Interviewer: The target is a bacterial Roadblock/LAMTOR2 domain-containing protein, with this sequence: MSSPASAGEIADRLFSRHEAVRYVAVLDGSQLTLRERAGLADASEAESDRYEELLVNPTLLTLATRRGEIDCGGLGYLVVGYGNFQQLVVPTRAGHVSVAVEHGADPLAVLRDVEELLEPPRVE

The starting minibinder is: GEAEAERMFELFADAFEKKIKKLKDEKAADWLVSVVRSLAGSEEGRDILRGPALAIAKNYEDDGDEESKVFKQVADYLEREAQ

Computed backbone of the complex, before any changes:
């Protein structure tokens, strides 16, 4: 049985398929992998991105997951529409996949590829 | 018990605050500290914070600064409770 896609494989595939994807992060337990699209490096702080993925996104996912488990059939994903971009956050068994998508693109198209690359845990 | 949890999450919050002060964006740092301290202040908030706290602690426990010792202590505590 082949192994699940690695963080690098997930990022490479998403960047390849979607010009609007600027950033991919994968949290697996405590291990965080961050990737930005080549040629887009700017003044963004790596430590700021790290706290987004270690604290902010997991907390949002926890609240949404607990709400969904009550009577909404669980949680599949979040899309947070910030003023400057959209953040897709997809829960997995051991963490999450987080993808920054430029405005104007459909984050649900990105989601389909994430779901294909990844077998995120759902309560079944 | 609960007293130990309160102490450990207070230690975590203090170490986190010192670590996060190094961000250039002072407003983001202040906000992140406020989130951590708000969650650490109640039993339900600490329950929400357990995952993030462990992940942060594991990511910084080997940095070699003063905070790394606290993060190692917190990570050990959280791993013990998960067992």
């Amino acid at each position: 049985m082949s192994s699940p896609a690695s963080a690098g494989e997930i990022a490479d595939r998403l960047f390849s398929r979607h010009e609007a994807v600027r950033y991919v992060a994968v949290l697996d337990g405590s291990q965080l992998t961050l990737r930005e699209r080549a040629g887009l490096a700017d003044a963004s702080e790596a430590e700021s991105d790290r706290y987004e993925e270690l604290l902010v996104n997991p907390t949002l996912l926890t609240l949404a997951t607990r709400r969904g488990e009550i009577d909404c059939g669980g949680l599949g994903y979040l899309v947070v529409g910030y003023g400057n971009f959209q953040q897709l956050v997809v829960p997995t068994r051991a963490g999450h996949v987080s993808v920054a998508v430029e405005h104007g693109a459909d984050p649900l198209a990105v989601l389909r590829d994430v779901e294909e690359l990844l077998e995120p845990p759902r309560v079944e | 018990g609960e007293a130990e949890a309160e102490r450990m999450f207070e230690l975590f919050a203090d170490a986190f605050e010192k670590k996060i002060k190094k961000l250039k964006d002072e407003k983001a740092a202040d906000w992140l500290v406020s989130v951590v301290r708000s969650l650490a202040g109640s039993e339900e908030g600490r329950d929400i914070l357990r995952g993030p706290a462990l992940a942060i602690a594991k990511n910084y426990e080997d940095d070699g600064d003063e905070e790394s010792k606290v993060f190692k202590q917190v990570a050990d505590y959280l791993e013990r409770e998960a067992q």

All structures and changes in binding here are computed predictions, not measurements.

What happens with lysine in place of Asp47, in the binder's third helix?

Designer: The mutant ranks worse than the starting design. Asp47 forms a salt bridge with the target's Arg66, whereas lysine hardly makes contact with it. Trading an attractive pair for two positive charges probably accounts for the loss, and the aspartate stays.

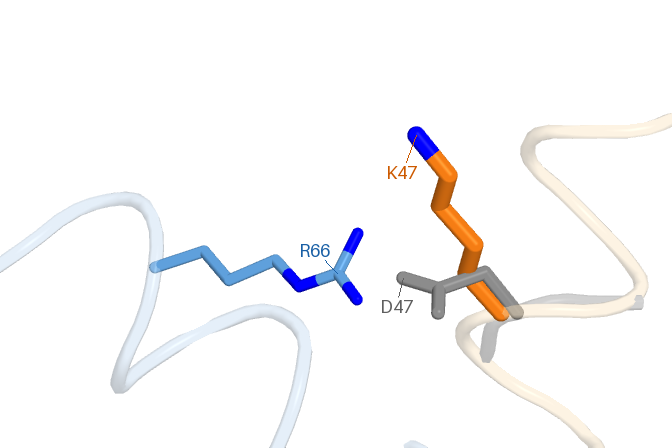
Lysine (orange) in place of the binder's Asp47 (gray), with the target's Arg66 in blue. Dashes in these pictures mark polar contacts in a single prediction; the discussion ignores those that don't recur across predictions.

Interviewer: And methionine in place of Val36, in the second helix?

Designer: That is predicted to be deleterious. Both side chains rest against the target's Leu55, so the extra length finds no new partner. A flexible methionine may simply cost more to hold in place than a compact valine.

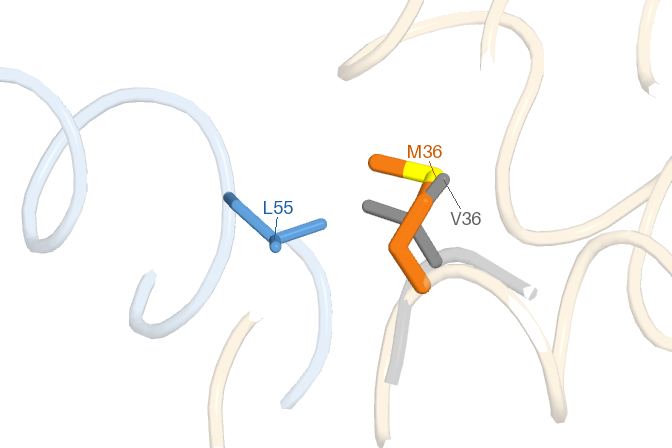
Methionine in place of the binder's Val36, with the target's Leu55.

Interviewer: How does tryptophan in place of Tyr60, in the third helix, fare?

Designer: It scores far below the starting design. Tyr60 hydrogen-bonds to the target's Glu47 and Arg50 while lying against Arg50 and Tyr51. The mutant has no reliably predicted pose, so its contacts are unknown. Tryptophan is bulkier and lacks the hydroxyl, which suggests that an aromatic ring alone is not enough here.

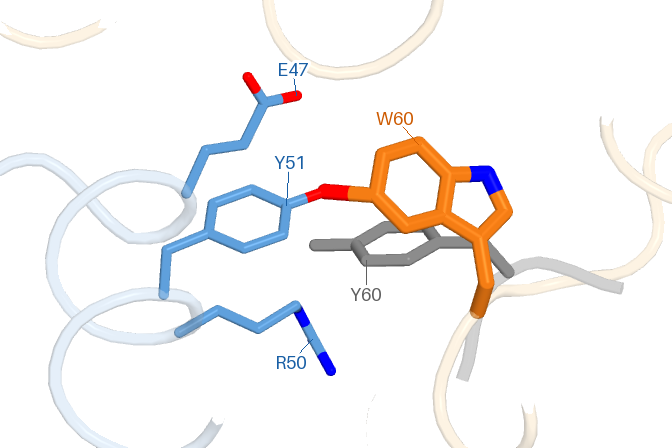
Tryptophan in place of the binder's Tyr60, with the target's Glu47, Arg50 and Tyr51.

Interviewer: What about valine in place of Ala55, on the same helix?

Designer: It ranks far worse. Alanine only grazes the target's Gly29, Ser30 and Leu54, while valine reaches the target's Leu27. The third helix also gains contacts with the target's Pro58, Leu63 and Arg66, though the binder's Leu23 leaves the target's Ser48. These changes do not explain so large a drop. Valine branches close to the backbone, which is often awkward in a helix and may contribute.

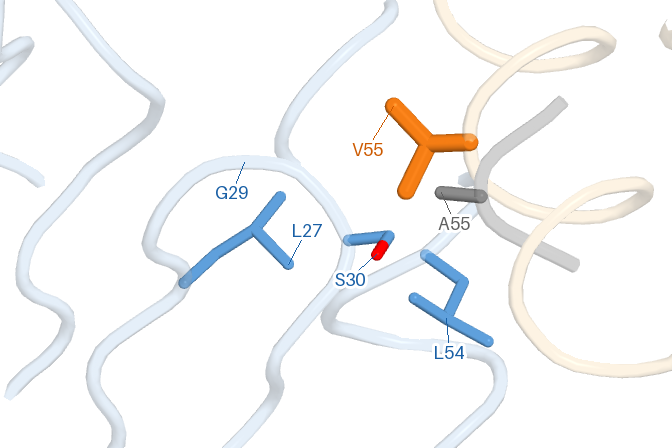
Valine in place of the binder's Ala55, with the target's Leu27, Gly29, Ser30 and Leu54.

Interviewer: Back in the second helix, what does phenylalanine in place of Leu32 do?

Designer: It is predicted to destabilize the complex. Leucine sits against the target's Tyr51, and phenylalanine extends that contact to Leu55 and Val56. The binder's Val35 also meets the target's Leu55. However, the binder's Tyr60 loses its hydrogen bond to the target's Glu47, and the binder's Leu23 parts from the target's Ser48. The rigid ring may gain local packing at the expense of the fit elsewhere.

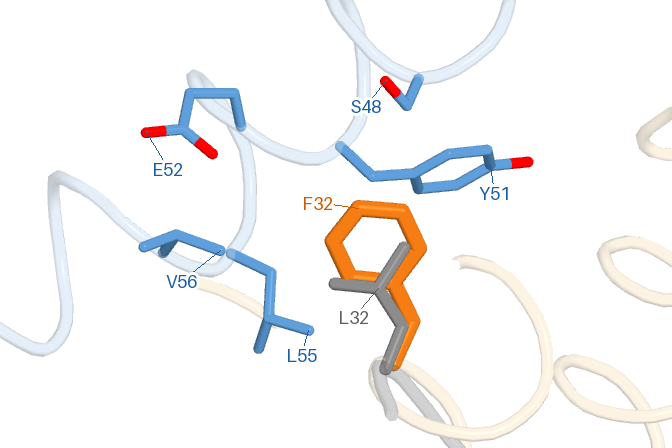
Phenylalanine in place of the binder's Leu32, with the target's Tyr51, Leu55 and Val56.

Interviewer: And histidine in place of Asn59, in the third helix?

Designer: By the score, it is far inferior. Asparagine hydrogen-bonds to the backbone of the target's Ser30 and leans on Leu54. Histidine keeps the Leu54 contact but bonds to and rests against the target's Arg50 instead, and a backbone hydrogen bond appears between the binder's Asp47 and the target's Arg66. Apparently these do not make up for the small amide's link to Ser30.

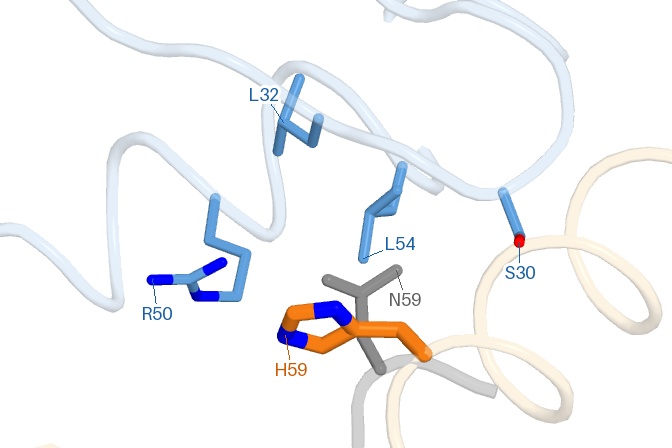
Histidine in place of the binder's Asn59, with the target's Ser30, Arg50 and Leu54.

Interviewer: What comes of valine in place of Leu39, in the second helix?

Designer: The mutation is predicted to be strongly deleterious. Leu39 only brushes the target's Thr59, yet with valine the binder cannot be placed on the target with confidence. So light a contact does not explain this. Leucine might support the binder's own helices in a way the shorter valine cannot.

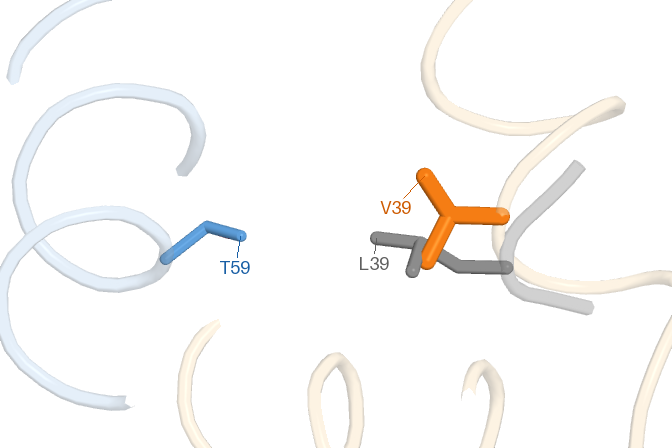
Valine in place of the binder's Leu39, with the target's Thr59.

Interviewer: How about asparagine in place of Lys58, in the third helix?

Designer: It scores below the starting design, which is still the running best. Lysine lies against the target's Ser30, and asparagine keeps that contact and adds a hydrogen bond, so the contacts leave the loss unexplained. An exposed hydrogen bond competes with water and may be worth little, while asparagine generally suits a helix less well than lysine.

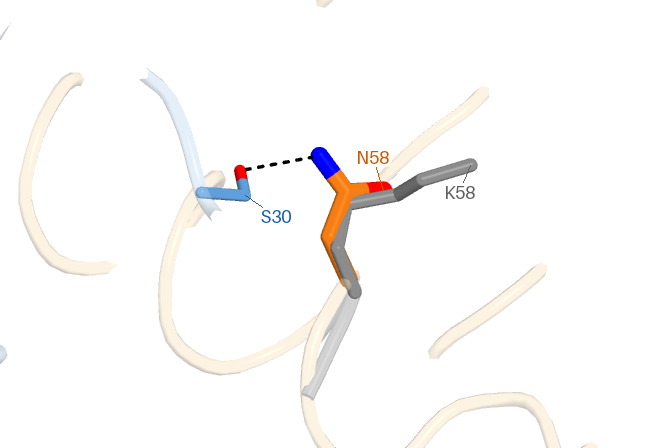
Asparagine in place of the binder's Lys58, with the target's Ser30.

Interviewer: What does leucine in place of the binder's Ala55 do?

Designer: It ranks better and becomes the running best. Where alanine scarcely reaches the target, leucine nestles against its Leu27, Leu54 and Pro58. The binder's Phe16 and Leu32 also gain contact with the target's Leu55, and the binder's Ile48 with the target's Leu63. Since valine ranks far worse here, shape seems to matter as well as hydrophobicity: leucine branches farther out and can probably cover this nonpolar patch without straining the helix.

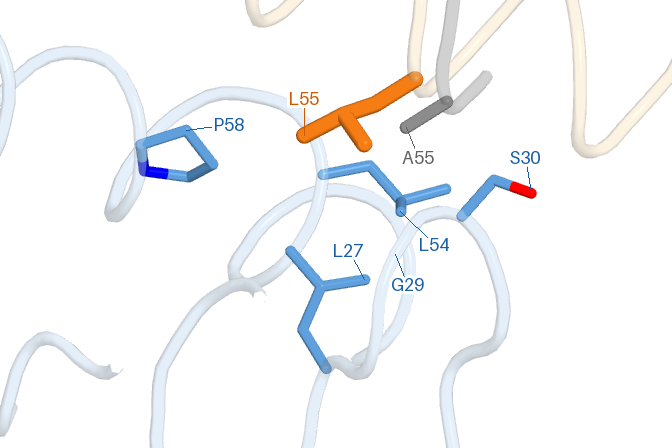
Leucine in place of the binder's Ala55, with the target's Leu27, Leu54 and Pro58.

Interviewer: With that leucine carried forward, what about glutamate in place of Ile48, in the third helix?

Designer: That is predicted to destabilize the complex greatly. In the running best, Ile48 makes a hydrophobic contact with the target's Leu63, whereas the mutant yields no dependable arrangement of the two chains. The likely cause is the cost of pulling a charged group out of water and against a nonpolar surface.

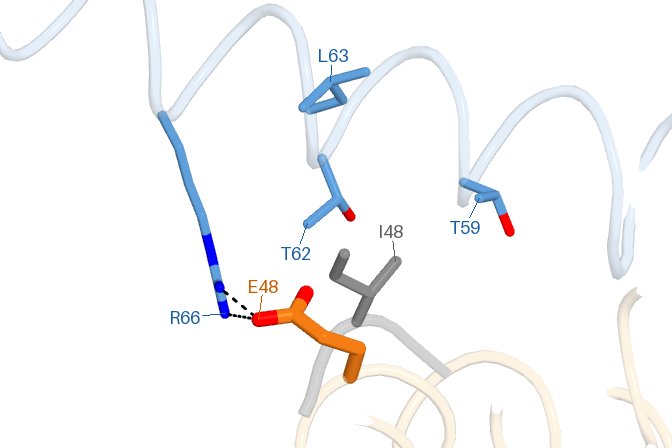
Glutamate in place of the binder's Ile48, with the target's Thr59, Thr62, Leu63 and Arg66.

Interviewer: And lysine in place of Ala28, in the second helix?

Designer: This mutant is superior by the score and takes over as the running best. Alanine has no consistent contact with the target, but lysine hydrogen-bonds to its Ser48 and forms a salt bridge with its Glu52. Elsewhere, the binder's Tyr60 gains a hydrogen bond to the target's Tyr51, while the binder's Leu32 loses the target's Leu55 and the binder's Asn59 loses a hydrogen bond to the target's Arg50. The benefit plausibly comes from reaching surface that alanine leaves unused.

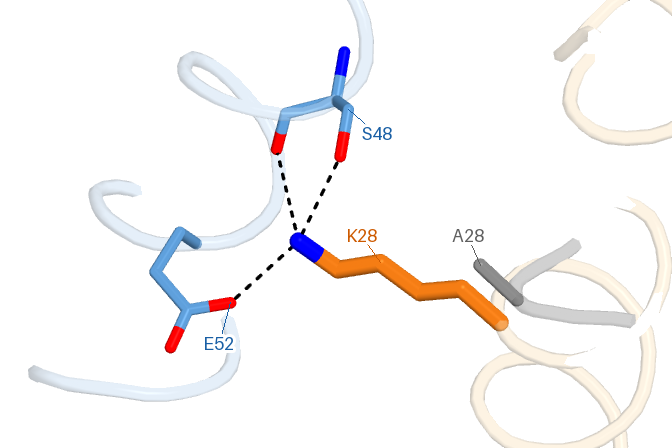
Lysine in place of the binder's Ala28, with the target's Ser48 and Glu52.

Interviewer: The binder now carries Leu55 and Lys28. What happens with leucine in place of Lys24, in the loop after the first helix?

Designer: It scores far below the running best. Lys24 lies against the target's Glu45 and shares a backbone hydrogen bond with it. Leucine settles on the target's Glu47 and Ser48 instead. The binder's Pro52 gains the target's Pro58, but the binder's Lys28 loses its salt bridge, and its Phe16 and Leu23 lose some packing. A nonpolar residue at this acidic edge may shift how the whole binder sits.

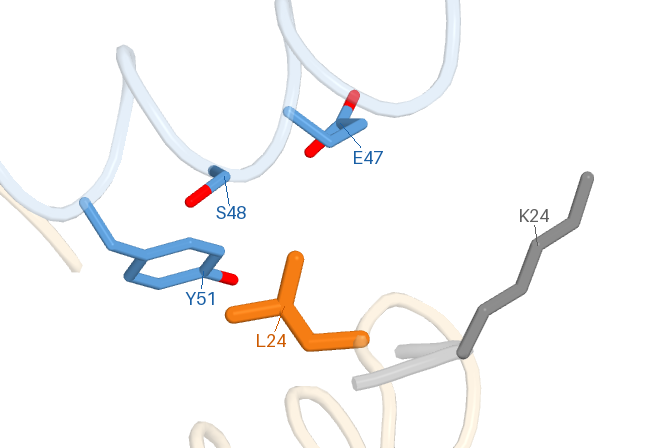
Leucine in place of the binder's Lys24, with the old binder overlaid on the new pose beside the target's Glu47, Ser48 and Tyr51.

Interviewer: How does aspartate in place of the binder's Lys28 compare?

Designer: It ranks far worse. Lysine's bonds to the target's Ser48 and Glu52 disappear, leaving only a glancing contact with Ser48. The binder's Phe16, Leu23 and Leu55 each lose some packing too. Aspartate is probably too short to cover the site, and its negative charge would be repelled by Glu52.

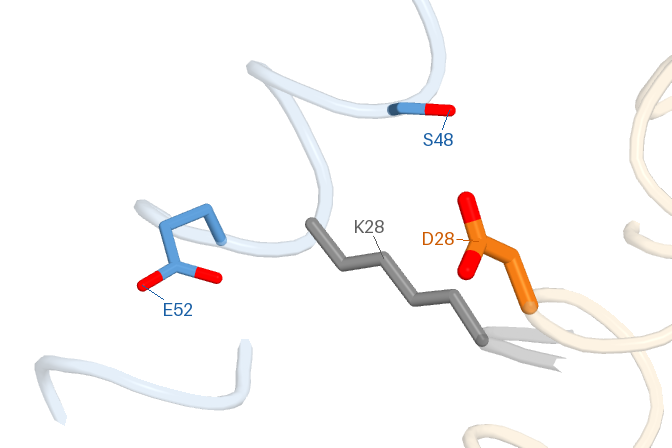
Aspartate in place of the binder's Lys28, with the target's Ser48 and Glu52.

Interviewer: And tyrosine in place of Lys28?

Designer: That is predicted to be neutral, so lysine stays. The salt bridge goes, but tyrosine rests on the target's Ser48 and hydrogen-bonds to both the side chain and backbone of Glu52. The binder's Leu32 and Asn59 regain their respective contacts with the target's Leu55 and Arg50, while its Tyr60 loses the hydrogen bond to the target's Tyr51. The gains and losses appear to balance.

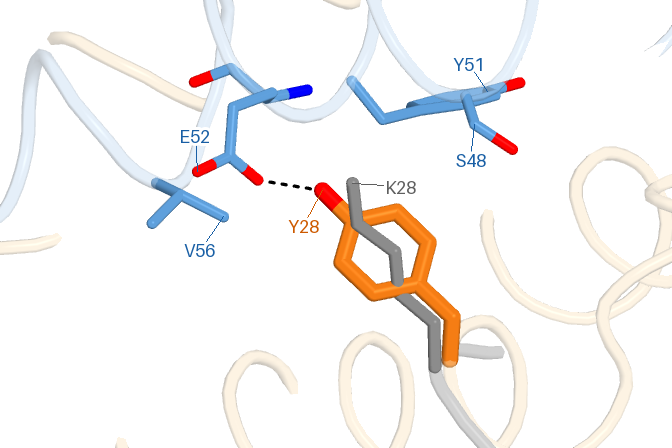
Tyrosine in place of the binder's Lys28, with the target's Ser48, Tyr51, Glu52 and Val56.

Interviewer: What about methionine in place of the binder's Leu32?

Designer: It ranks about level with the running best, and leucine is kept. Methionine preserves the contact with the target's Tyr51 and adds the target's Leu55, while the binder's Tyr60 loses its hydrogen bond to Tyr51. Together with the earlier phenylalanine mutant, this suggests that the site takes a flexible nonpolar chain more readily than a rigid ring.

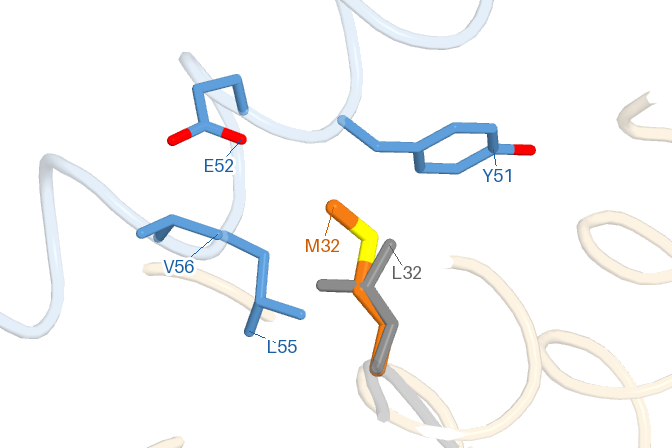
Methionine in place of the binder's Leu32, with the target's Tyr51, Glu52, Leu55 and Val56.

Interviewer: How does phenylalanine in place of the binder's Lys28 fare?

Designer: It scores about the same as the running best, which stays unchanged. The ring lies against the target's Ser48 and Val56 without lysine's polar bonds, and the contacts elsewhere change just as they do with tyrosine. The salt bridge therefore looks replaceable. What lysine, tyrosine and phenylalanine share is enough length to reach the target without bringing a negative charge.

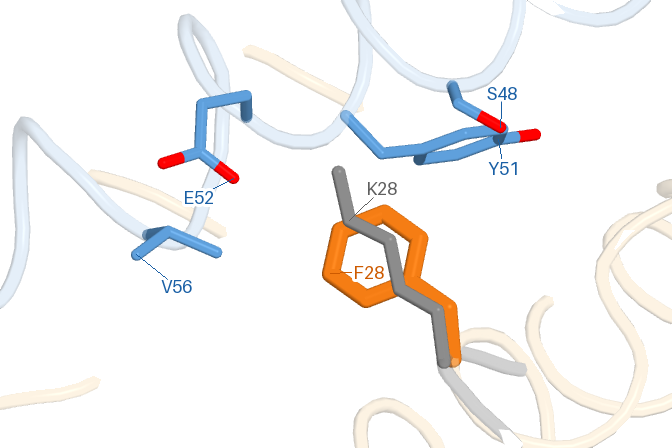
Phenylalanine in place of the binder's Lys28, with the target's Ser48, Tyr51, Glu52 and Val56.

Interviewer: And tryptophan in place of Ile20, in the first helix?

Designer: The mutant is far inferior by the score. Isoleucine sits against the target's Tyr51, and tryptophan touches both that residue and Ser48. However, the binder's Leu32 loses its packing against Tyr51, and the binder's Tyr60 loses its hydrogen bond to it. The large ring probably disrupts the cluster of side chains around this target tyrosine.

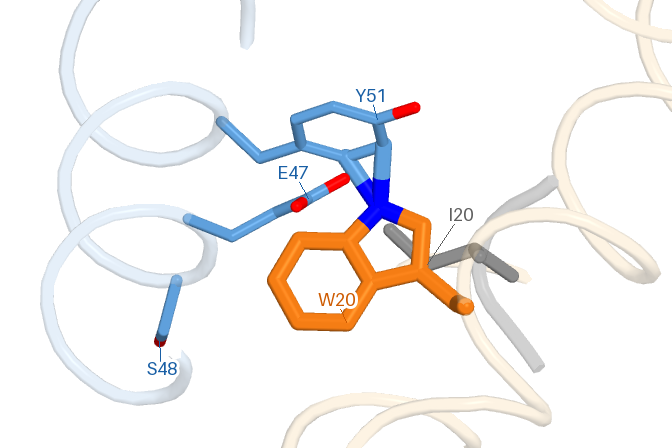
Tryptophan in place of the binder's Ile20, with the target's Glu47, Ser48 and Tyr51.

Interviewer: Which design is best overall?

Designer: The one with leucine in place of Ala55 and lysine in place of Ala28. It ranks far better than the starting design, and its interface is predicted with confidence. Its sequence is: GEAEAERMFELFADAFEKKIKKLKDEKKADWLVSVVRSLAGSEEGRDILRGPALLIAKNYEDDGDEESKVFKQVADYLEREAQ

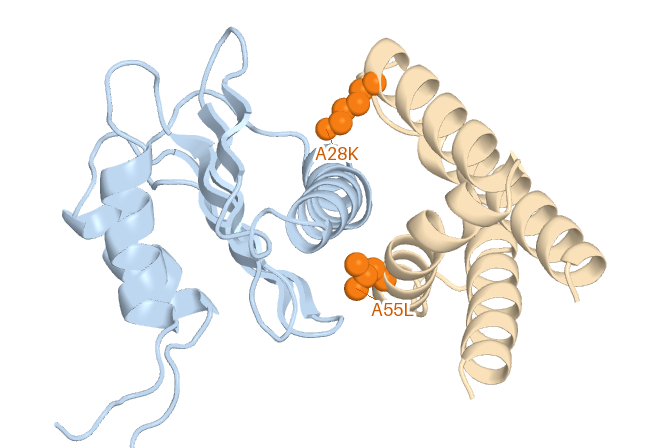
The whole final complex, with the target in pale blue, the binder in pale orange, and the binder's Lys28 and Leu55 as orange spheres.

Interviewer: So what does this target want from a binder?

Designer: The predictions favor a closely fitted hydrophobic center. The binder's Phe16, Ile20, Leu23, Leu32 and Tyr60 surround the target's Tyr51, while its Trp31, Pro52 and Ile56 cover the target's Val56, Leu55 and Leu54. Both gains come where an alanine falls short of the target. Binder position 55 favors leucine, facing the target's Leu27 and Leu54, and position 28 favors a long side chain near the target's Ser48 and Glu52, with lysine, tyrosine and phenylalanine about equal.

Around that center, the predictions favor keeping the polar pairings: the binder's Asp47 with the target's Arg66, Lys24 with the target's Glu45, Asn59 with the backbone of the target's Ser30, and Tyr60 with the target's Glu47. They also prefer the binder's Val36, Leu39 and Lys58 to the replacements tried.

On the binder, they disfavor a positive charge at position 47, a negative charge at 28 or 48, leucine at 24, valine at 55, and bulkier rings at 20, 32, 59 or 60. An added contact is no guarantee of a predicted gain, particularly when it disturbs those already in place.